# Tuning an antibody Fv against a Myxococcia cyclase

The target is a cyclase from Myxococcia, or possibly one domain of it: MSTMLLITHEVRDYDAWKPGFDANQAARDAAGFTLAFVGQDSVNPNIVHAGFHVPSATAAHAFLESPGLKEAMAAAGVISELDARIVEIA

The starting binder is an antibody Fv: VH: EVQLVESGGGLVQPGGSLRLSCATSGFTSDGPILSWVRQAPGKGLVWIGEVIGLGSIINYTPSLKDQFTISRDNAKNTLYLQMNSLRAEDTAVYYCTRLTVKKSSGRLVHEVYWGQGTLVTVSS VL: DIQMTQSPSSLSASVGDRVTITCRASQDVSLNLNWYQQKPGKAPKLLIYYVRNLVSGVPSRFSGSGSGTDFTFTISSLQPEDIATYYCQQFRGLTWTFGQGTKLEIK

The two are predicted to dock like this:
Amino acid sequence: MSTMLLITHEVRDYDAWKPGFDANQAARDAAGFTLAFVGQDSVNPNIVHAGFHVPSATAAHAFLESPGLKEAMAAAGVISELDARIVEIA
Amino acid sequence: EVQLVESGGGLVQPGGSLRLSCATSGFTSDGPILSWVRQAPGKGLVWIGEVIGLGSIINYTPSLKDQFTISRDNAKNTLYLQMNSLRAEDTAVYYCTRLTVKKSSGRLVHEVYWGQGTLVTVSS
Amino acid sequence: DIQMTQSPSSLSASVGDRVTITCRASQDVSLNLNWYQQKPGKAPKLLIYYVRNLVSGVPSRFSGSGSGTDFTFTISSLQPEDIATYYCQQFRGLTWTFGQGTKLEIK
Repeated sequence: MSTMLLITHEVRDYDAWKPGFDANQAARDAAGFTLAFVGQDSVNPNIVHAGFHVPSATAAHAFLESPGLKEAMAAAGVISELDARIVEIA
Repeated sequence: EVQLVESGGGLVQPGGSLRLSCATSGFTSDGPILSWVRQAPGKGLVWIGEVIGLGSIINYTPSLKDQFTISRDNAKNTLYLQMNSLRAEDTAVYYCTRLTVKKSSGRLVHEVYWGQGTLVTVSS
Repeated sequence: DIQMTQSPSSLSASVGDRVTITCRASQDVSLNLNWYQQKPGKAPKLLIYYVRNLVSGVPSRFSGSGSGTDFTFTISSLQPEDIATYYCQQFRGLTWTFGQGTKLEIK
């Protein structure tokens, strides 16, 4: 069994957002959040879909409830609320 | 209900300065884009620039960025446009606008709000 | 800067006509294109975002299509209340650019 965190949000501009996302990979890996995919929505190009392997549902919840997350996402150019789903893979 | 009300327009001489305000109400804090757009009499719409979220990202039309400064006061829920070195071609109705992207029925949808506009006339 | 050119600049049509307005971008804007309606003396109103998504409450006679550099806005059956100026607007990258507008009148 493995746990994934699936995230959807809209950013101001995908090309402006993506380098900062890529630059954060080492920090995500150190926290156990391994990128499985990231991409643009096929119809709404500034909507981003991403998936991460995570250590547990508890770790995913802790991240989603962390102080300062909304501010950090806004500073990175996220302009929508976050849609997050925690999924257990069979 | 979201409302945007511009103020501070009026007559100003060439070379002068003016600060416009946009009072916002019903404002949700999640990642909106606030913008200034102008429209000269009988002409089309010109985007001046935007501020995103709580003010950490500000973008401008490149040809206008030396003349205009956008800022916001989060405590007063007010967006500002500082205009400097004004010329006759800056005569326009100035609008503030707000783009909100929210989740509705499982989708991210755009809602865009505009104020009524404030007229700036640059004339000697 | 990405420039947006609308065609035609103005047009007259009869109630019930199909109306088509085009918008051309100076470079690829993907699907990052909106359509606005502005009635005389009023602020603009968003009708369509991301080429074809109708804003809630916008009548189904309005539609959009295209991608990249060439986009089309259509009113399938013109109504008297559709008298307005229509603008396309691109939002690829860090700036927004409006087309020059298309003034629509009823014959």

The site spans a strand carrying Glu10, the adjoining loop at Arg12, a loop around Pro45, and a helix and loop running from Lys70 to Glu81. Numbering is sequential along each chain; binder residues are marked VH or VL, and all others are the target's. Every structure here, and every gain, loss or tie, is a computational estimate rather than a measurement.

## 1. VH L108F

VH Leu108, in CDR-H3, rests against His9, Glu10, Ile47 and Ser80. Could L108F weaken the interaction?

Unlikely; it is predicted to strengthen it, and this variant becomes the running best. The ring trades Glu10 for Thr8 and may cover the strand better, although VH Lys103 loses a backbone hydrogen bond to Glu81.

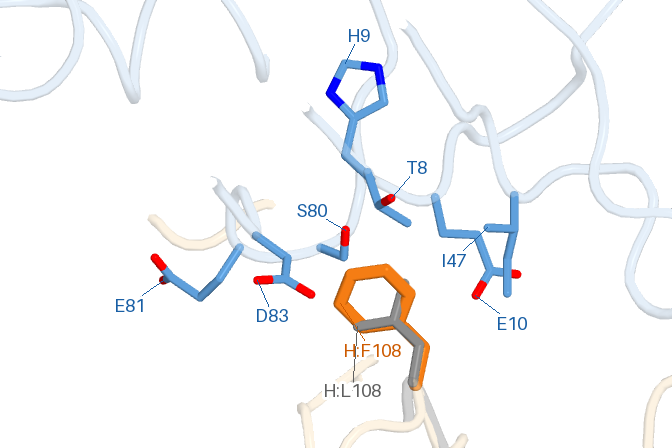
VH L108F near Thr8, His9, Ile47 and Ser80, with the old side chain gray, the new one orange and target residues blue. In every panel, a dashed line is a polar contact in that particular model; the discussion ignores those that don't recur across predictions.

## 2. VH G31F/I33V/I52V and VL W96S

VH Gly31 grazes Val78 and Ile79, VH Ile33 meets Ile79, and VH Ile52 lies against Arg12, which VL Trp96 only brushes. Do these four mutations make the binder stickier?

Yes, stickier in the model, and all are carried forward. VH Phe31 spreads across Lys70, Met73, Ala74 and Ile79 through Glu81. Both valines keep their partners, VL Ser96 sits clear, and VH Leu54 gains Ala74. Broader coverage may help, but no mutation can take sole credit.

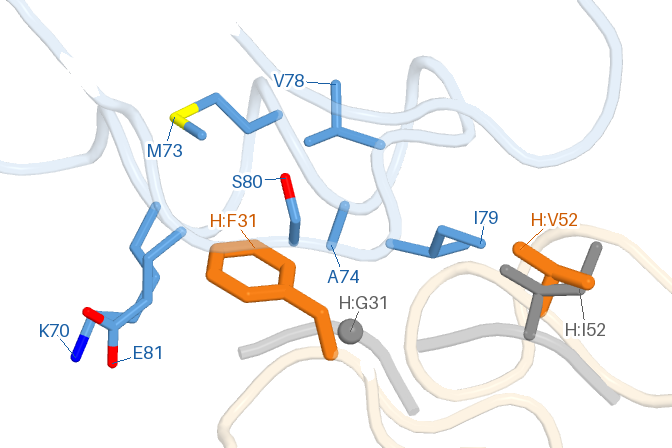
VH G31F and I52V with Lys70, Met73, Ala74 and Ile79.

## 3. VH F31Q

VH Phe31 covers that helix and loop. How is binding affected by F31Q?

It isn't, really, according to the prediction, so phenylalanine stays. Glutamine keeps Ile79 and hydrogen-bonds to the Lys70 backbone, perhaps compensating for lost packing. The ring itself seems dispensable.

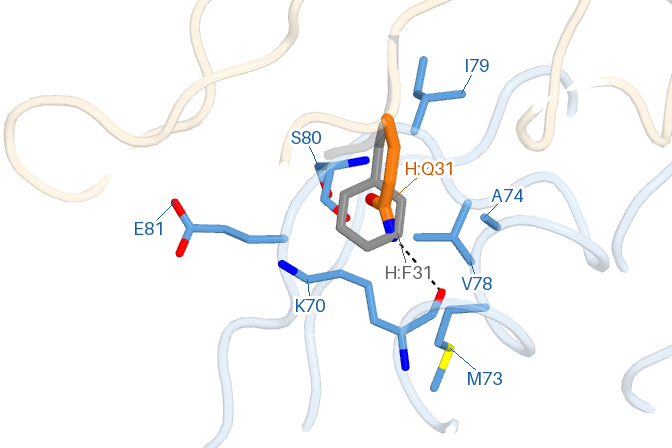
VH F31Q beside Lys70 and Ile79.

## 4. VL L31F

VL Leu31 leans on Val43 and Pro45. How would L31F change the interaction?

The model suggests it wouldn't, and leucine stays. Phenylalanine reaches the same residues, so extra bulk apparently adds little.

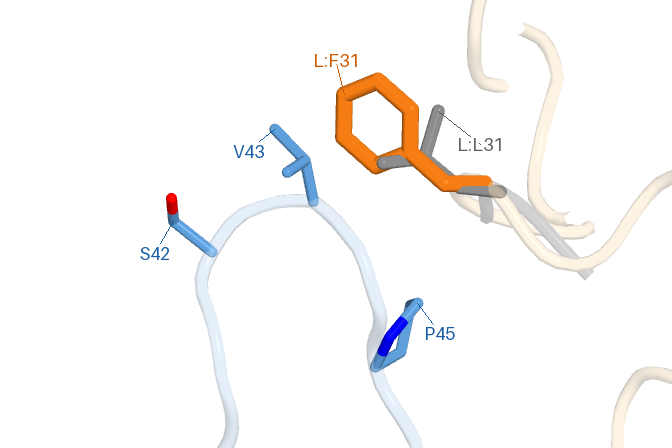
VL L31F beside Val43 and Pro45.

## 5. VH V52I and VL L31K/N32R/G93N

VH Val52 contacts Arg12, VL Leu31 contacts Val43 and Pro45, VL Asn32 skims Pro45 and Asn46, and the VL Gly93 backbone bonds to Arg12 and Asp13. True or false: together, these mutations change binding very little?

True, as computed, and none is kept. VL Arg32 forms a salt bridge with Asp13, and VL Lys31 bonds to the Ser42 backbone, but VL Phe91 and Asn93 lose backbone bonds to Arg12. Gains and losses may cancel.

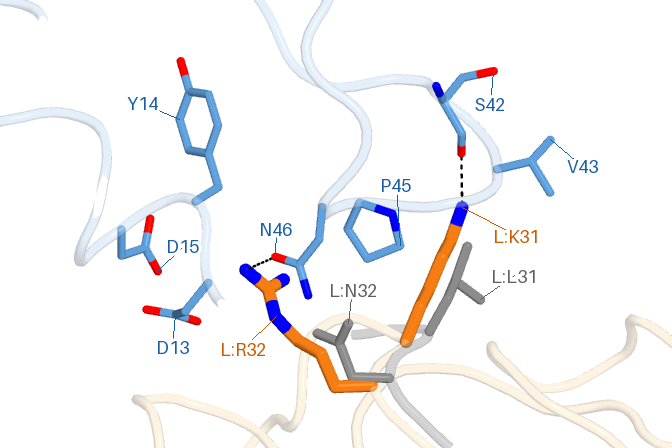
VL N32R and L31K near Asp13, Ser42, Pro45 and Asn46.

## 6. VH V52D/L99I and VL S30D/F91V

VH Val52 and the VL Phe91 backbone engage Arg12, while VH Leu99 grazes Ile79 and VL Ser30 grazes Pro45. Could this set weaken the interaction?

Yes, it likely weakens it greatly, and it is dropped. VH Asp52 leaves Arg12 rather than pairing with it, and VL Tyr50 loses Glu10. Replacing nonpolar packing with an unpaired charge could be costly, though the other mutations may contribute.

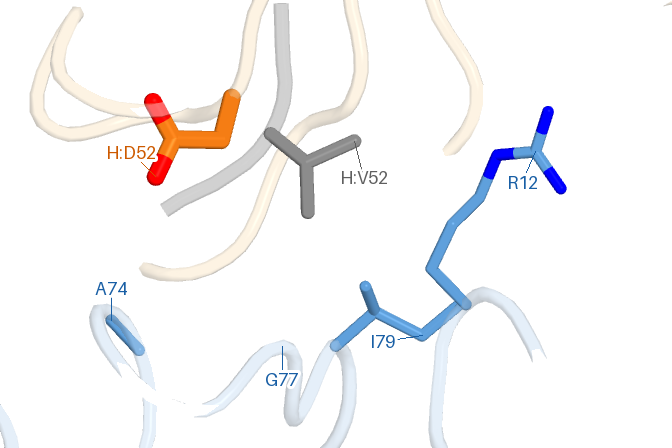
VH V52D with Arg12 and Ala74.

## 7. VH S56G/F108R and VL Y50R/F91G

VH Ser56 brushes Ala74 and Ala75, VH Phe108 covers Thr8, His9, Ile47 and Ser80, and the VL Phe91 backbone bonds to Arg12. VL Tyr50 hydrogen-bonds to Glu10 and lies along Asn44 and Pro45. Do these mutations make the binder stickier?

No, it is predicted to be far less sticky, so the running best stands. VH Arg108 gains hydrogen bonds and an Asp83 salt bridge, but VL Arg50 retains only Asn44. The new polar contacts probably cannot repay the loss of aromatic packing and the Glu10 bond.

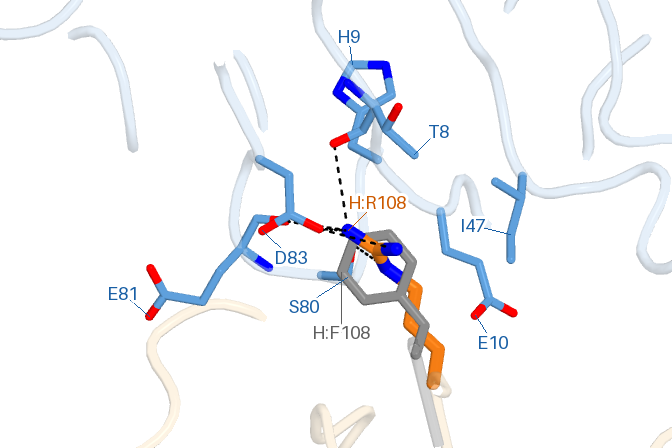
VH F108R among Thr8, Ser80, Glu81 and Asp83.

## 8. VH V101Q

VH Val101 nestles against Glu10, Ile79 and Ser80. How is binding affected by V101Q?

Negatively, in the model, so valine stays. Glutamine loses Ser80 and gains no hydrogen bond, suggesting that this spot suits a compact, nonpolar side chain.

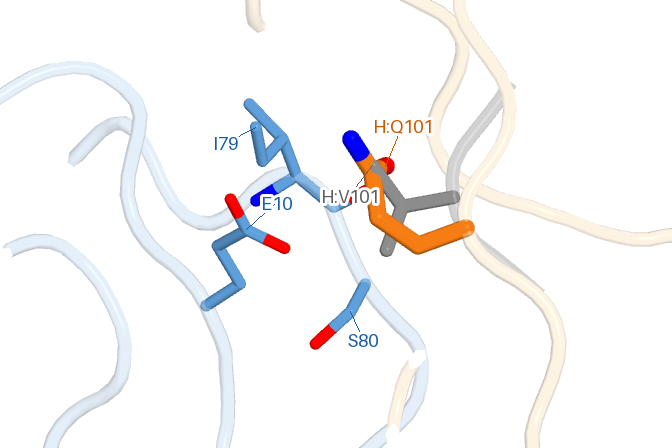
VH V101Q with Glu10, Ile79 and Ser80.

## 9. VH F108L

VH Phe108 touches Thr8, His9, Ile47 and Ser80. How would reverting it with F108L change the interaction?

It likely wouldn't, and phenylalanine remains. Leucine keeps all but Thr8. Since the ring helped in variant 1, its advantage may depend on the surrounding mutations.

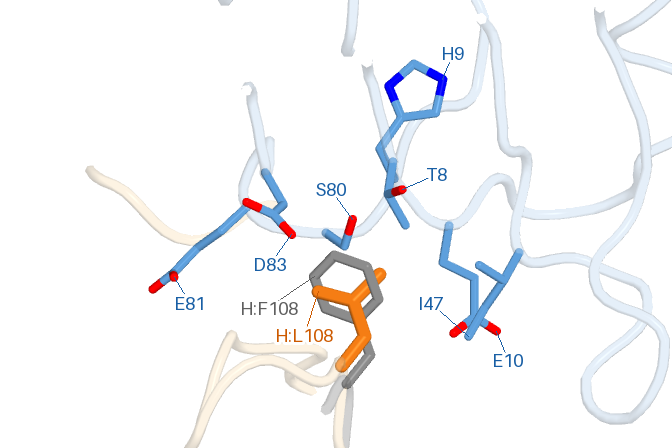
VH F108L near Thr8, His9, Ile47 and Ser80.

## 10. VL L31V

VL Leu31 sits on Val43 and Pro45. True or false: L31V changes binding very little?

True, the prediction says, and leucine is retained. Valine only skims the loop, so close packing here seems optional.

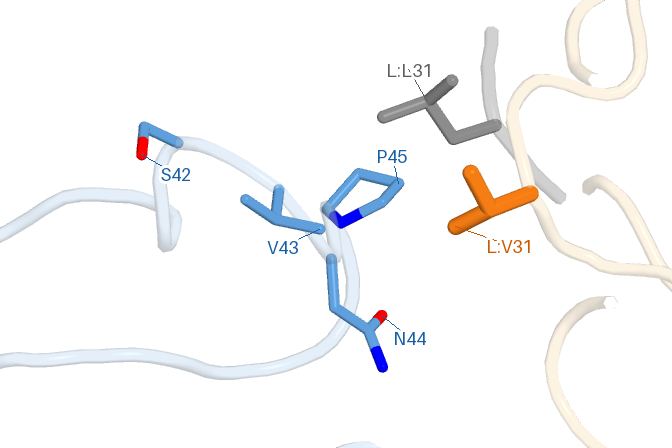
VL L31V beside Val43, Asn44 and Pro45.

## 11. VH S56D/L99F and VL N32H/L94F

VH Ser56, VH Leu99 and VL Asn32 lightly touch the target around Ala75, Ile79 and Pro45 respectively, while VL Leu94 rests on Ala16. Could these mutations weaken the interaction?

Yes, they likely weaken it sharply, and they are discarded. Each new side chain packs against its neighbor, yet VL Tyr50 stops packing against Glu10 and VL Leu31 leaves Val43. Added bulk may shift the fit, but the contacts don't explain so large a drop.

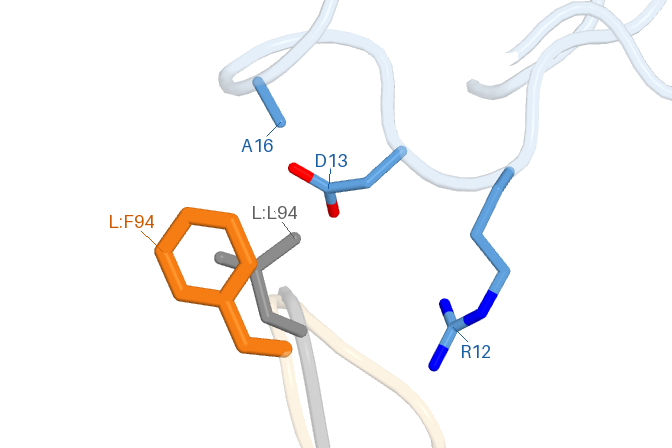
VL L94F near Arg12, Asp13 and Ala16.

## 12. VH S56I/L99W/H110Y and VL R52F

VH Ser56 grazes Ala74 and Ala75, VH Leu99 grazes Ile79, VH His110 hydrogen-bonds to Glu10, and VL Arg52 has no lasting partner. Does this combination make the binder stickier?

No, far less sticky by the model's estimate, and it is set aside. VH Tyr110 preserves the Glu10 bond, but VH Trp99 makes no stable contact and VL Asn53 loses Asn44. Tryptophan might crowd CDR-H3, though the cause is unclear.

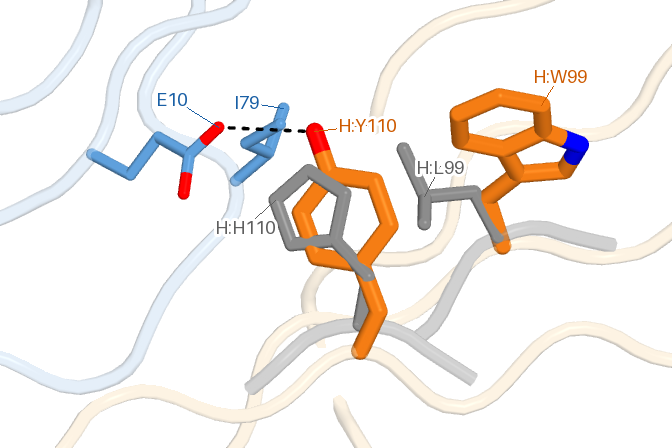
VH H110Y and L99W with Glu10 and Ile79.

## 13. VH G53S/H110P and VL L31F/N53T

VH Gly53 brushes Ala74 and VL Leu31 touches Val43 and Pro45, while VH His110 and VL Asn53 hydrogen-bond to Glu10 and Asn44 respectively. How is binding affected by these mutations?

Negatively, as computed, so none is kept. VH Ser53 gains a bond to the Val78 backbone, but VH Pro110 and VL Thr53 disengage. Their lost hydrogen bonds are plausible causes, since VL L31F alone was neutral.

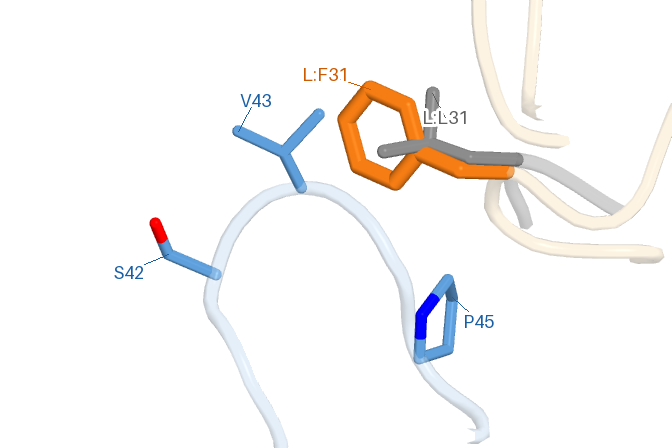
VL L31F with Ser42, Val43 and Pro45.

## 14. VH K103H

VH Lys103 forms a salt bridge with Asp83. How would K103H change the interaction?

Little change is expected, and lysine stays. Histidine packs against Asp83 and hydrogen-bonds to it, apparently an adequate substitute for the charge pair.

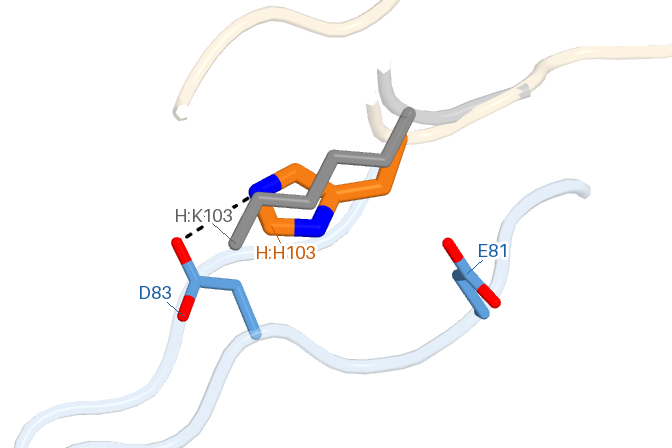
VH K103H near Glu81 and Asp83.

## 15. VL L94N

VL Leu94 lies against Ala16. True or false: L94N changes binding very little?

True, in the prediction, so the running best holds. Asparagine gives up Ala16 while the VL Thr95 backbone picks up Arg12, possibly an even trade.

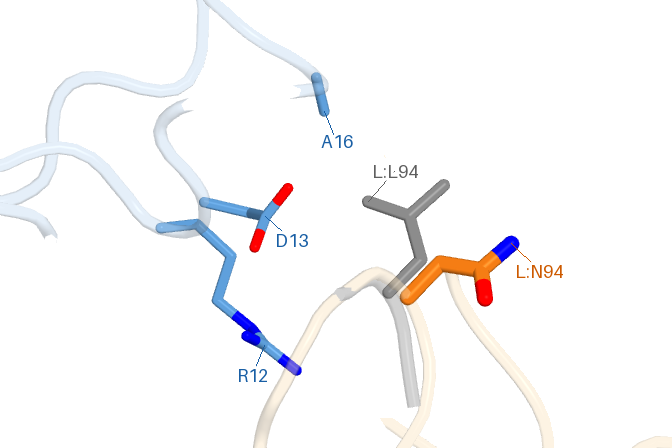
VL L94N near Arg12 and Ala16.

## What this target wants

The best design is variant 2, carrying VH G31F/I33V/I52V/L108F and VL W96S, and it is predicted to bind better than the start: VH: EVQLVESGGGLVQPGGSLRLSCATSGFTSDFPVLSWVRQAPGKGLVWIGEVVGLGSIINYTPSLKDQFTISRDNAKNTLYLQMNSLRAEDTAVYYCTRLTVKKSSGRFVHEVYWGQGTLVTVSS VL: DIQMTQSPSSLSASVGDRVTITCRASQDVSLNLNWYQQKPGKAPKLLIYYVRNLVSGVPSRFSGSGSGTDFTFTISSLQPEDIATYYCQQFRGLTSTFGQGTKLEIK

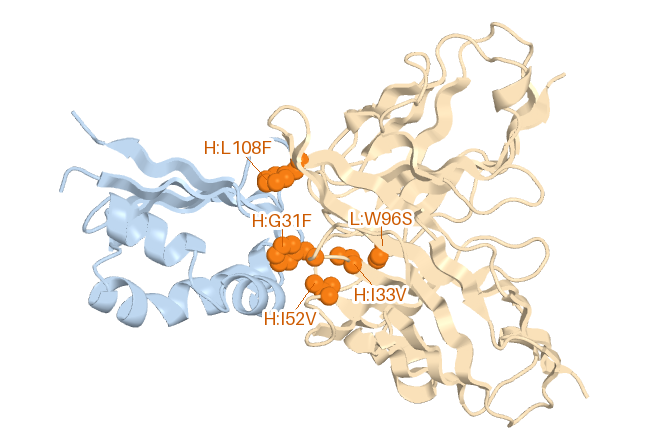
The final complex, with the target pale blue, the binder pale orange and side chains that differ from the start as orange spheres.

The predictions favor nonpolar packing around Ile79 and Ser80: compact valine at VH 101, and phenylalanine or leucine at VH 108. They also favor keeping VL Tyr50 and VH His110 hydrogen-bonded to Glu10, and VL Asn53 to Asn44. Arg12 appears well served by VH Glu50's salt bridge, valine or isoleucine at VH 52, and the CDR-L3 backbone.

There is more latitude at VH 31 (phenylalanine or glutamine), VH 103 (lysine or histidine), VL 31 and VL 94.

The predictions argue against glutamine at VH 101. Evidence from combined mutations also suggests avoiding charges at VH 52, VH 108 and VL 50, and large rings at VH 99. Extra polar contacts do not by themselves bring better predicted binding.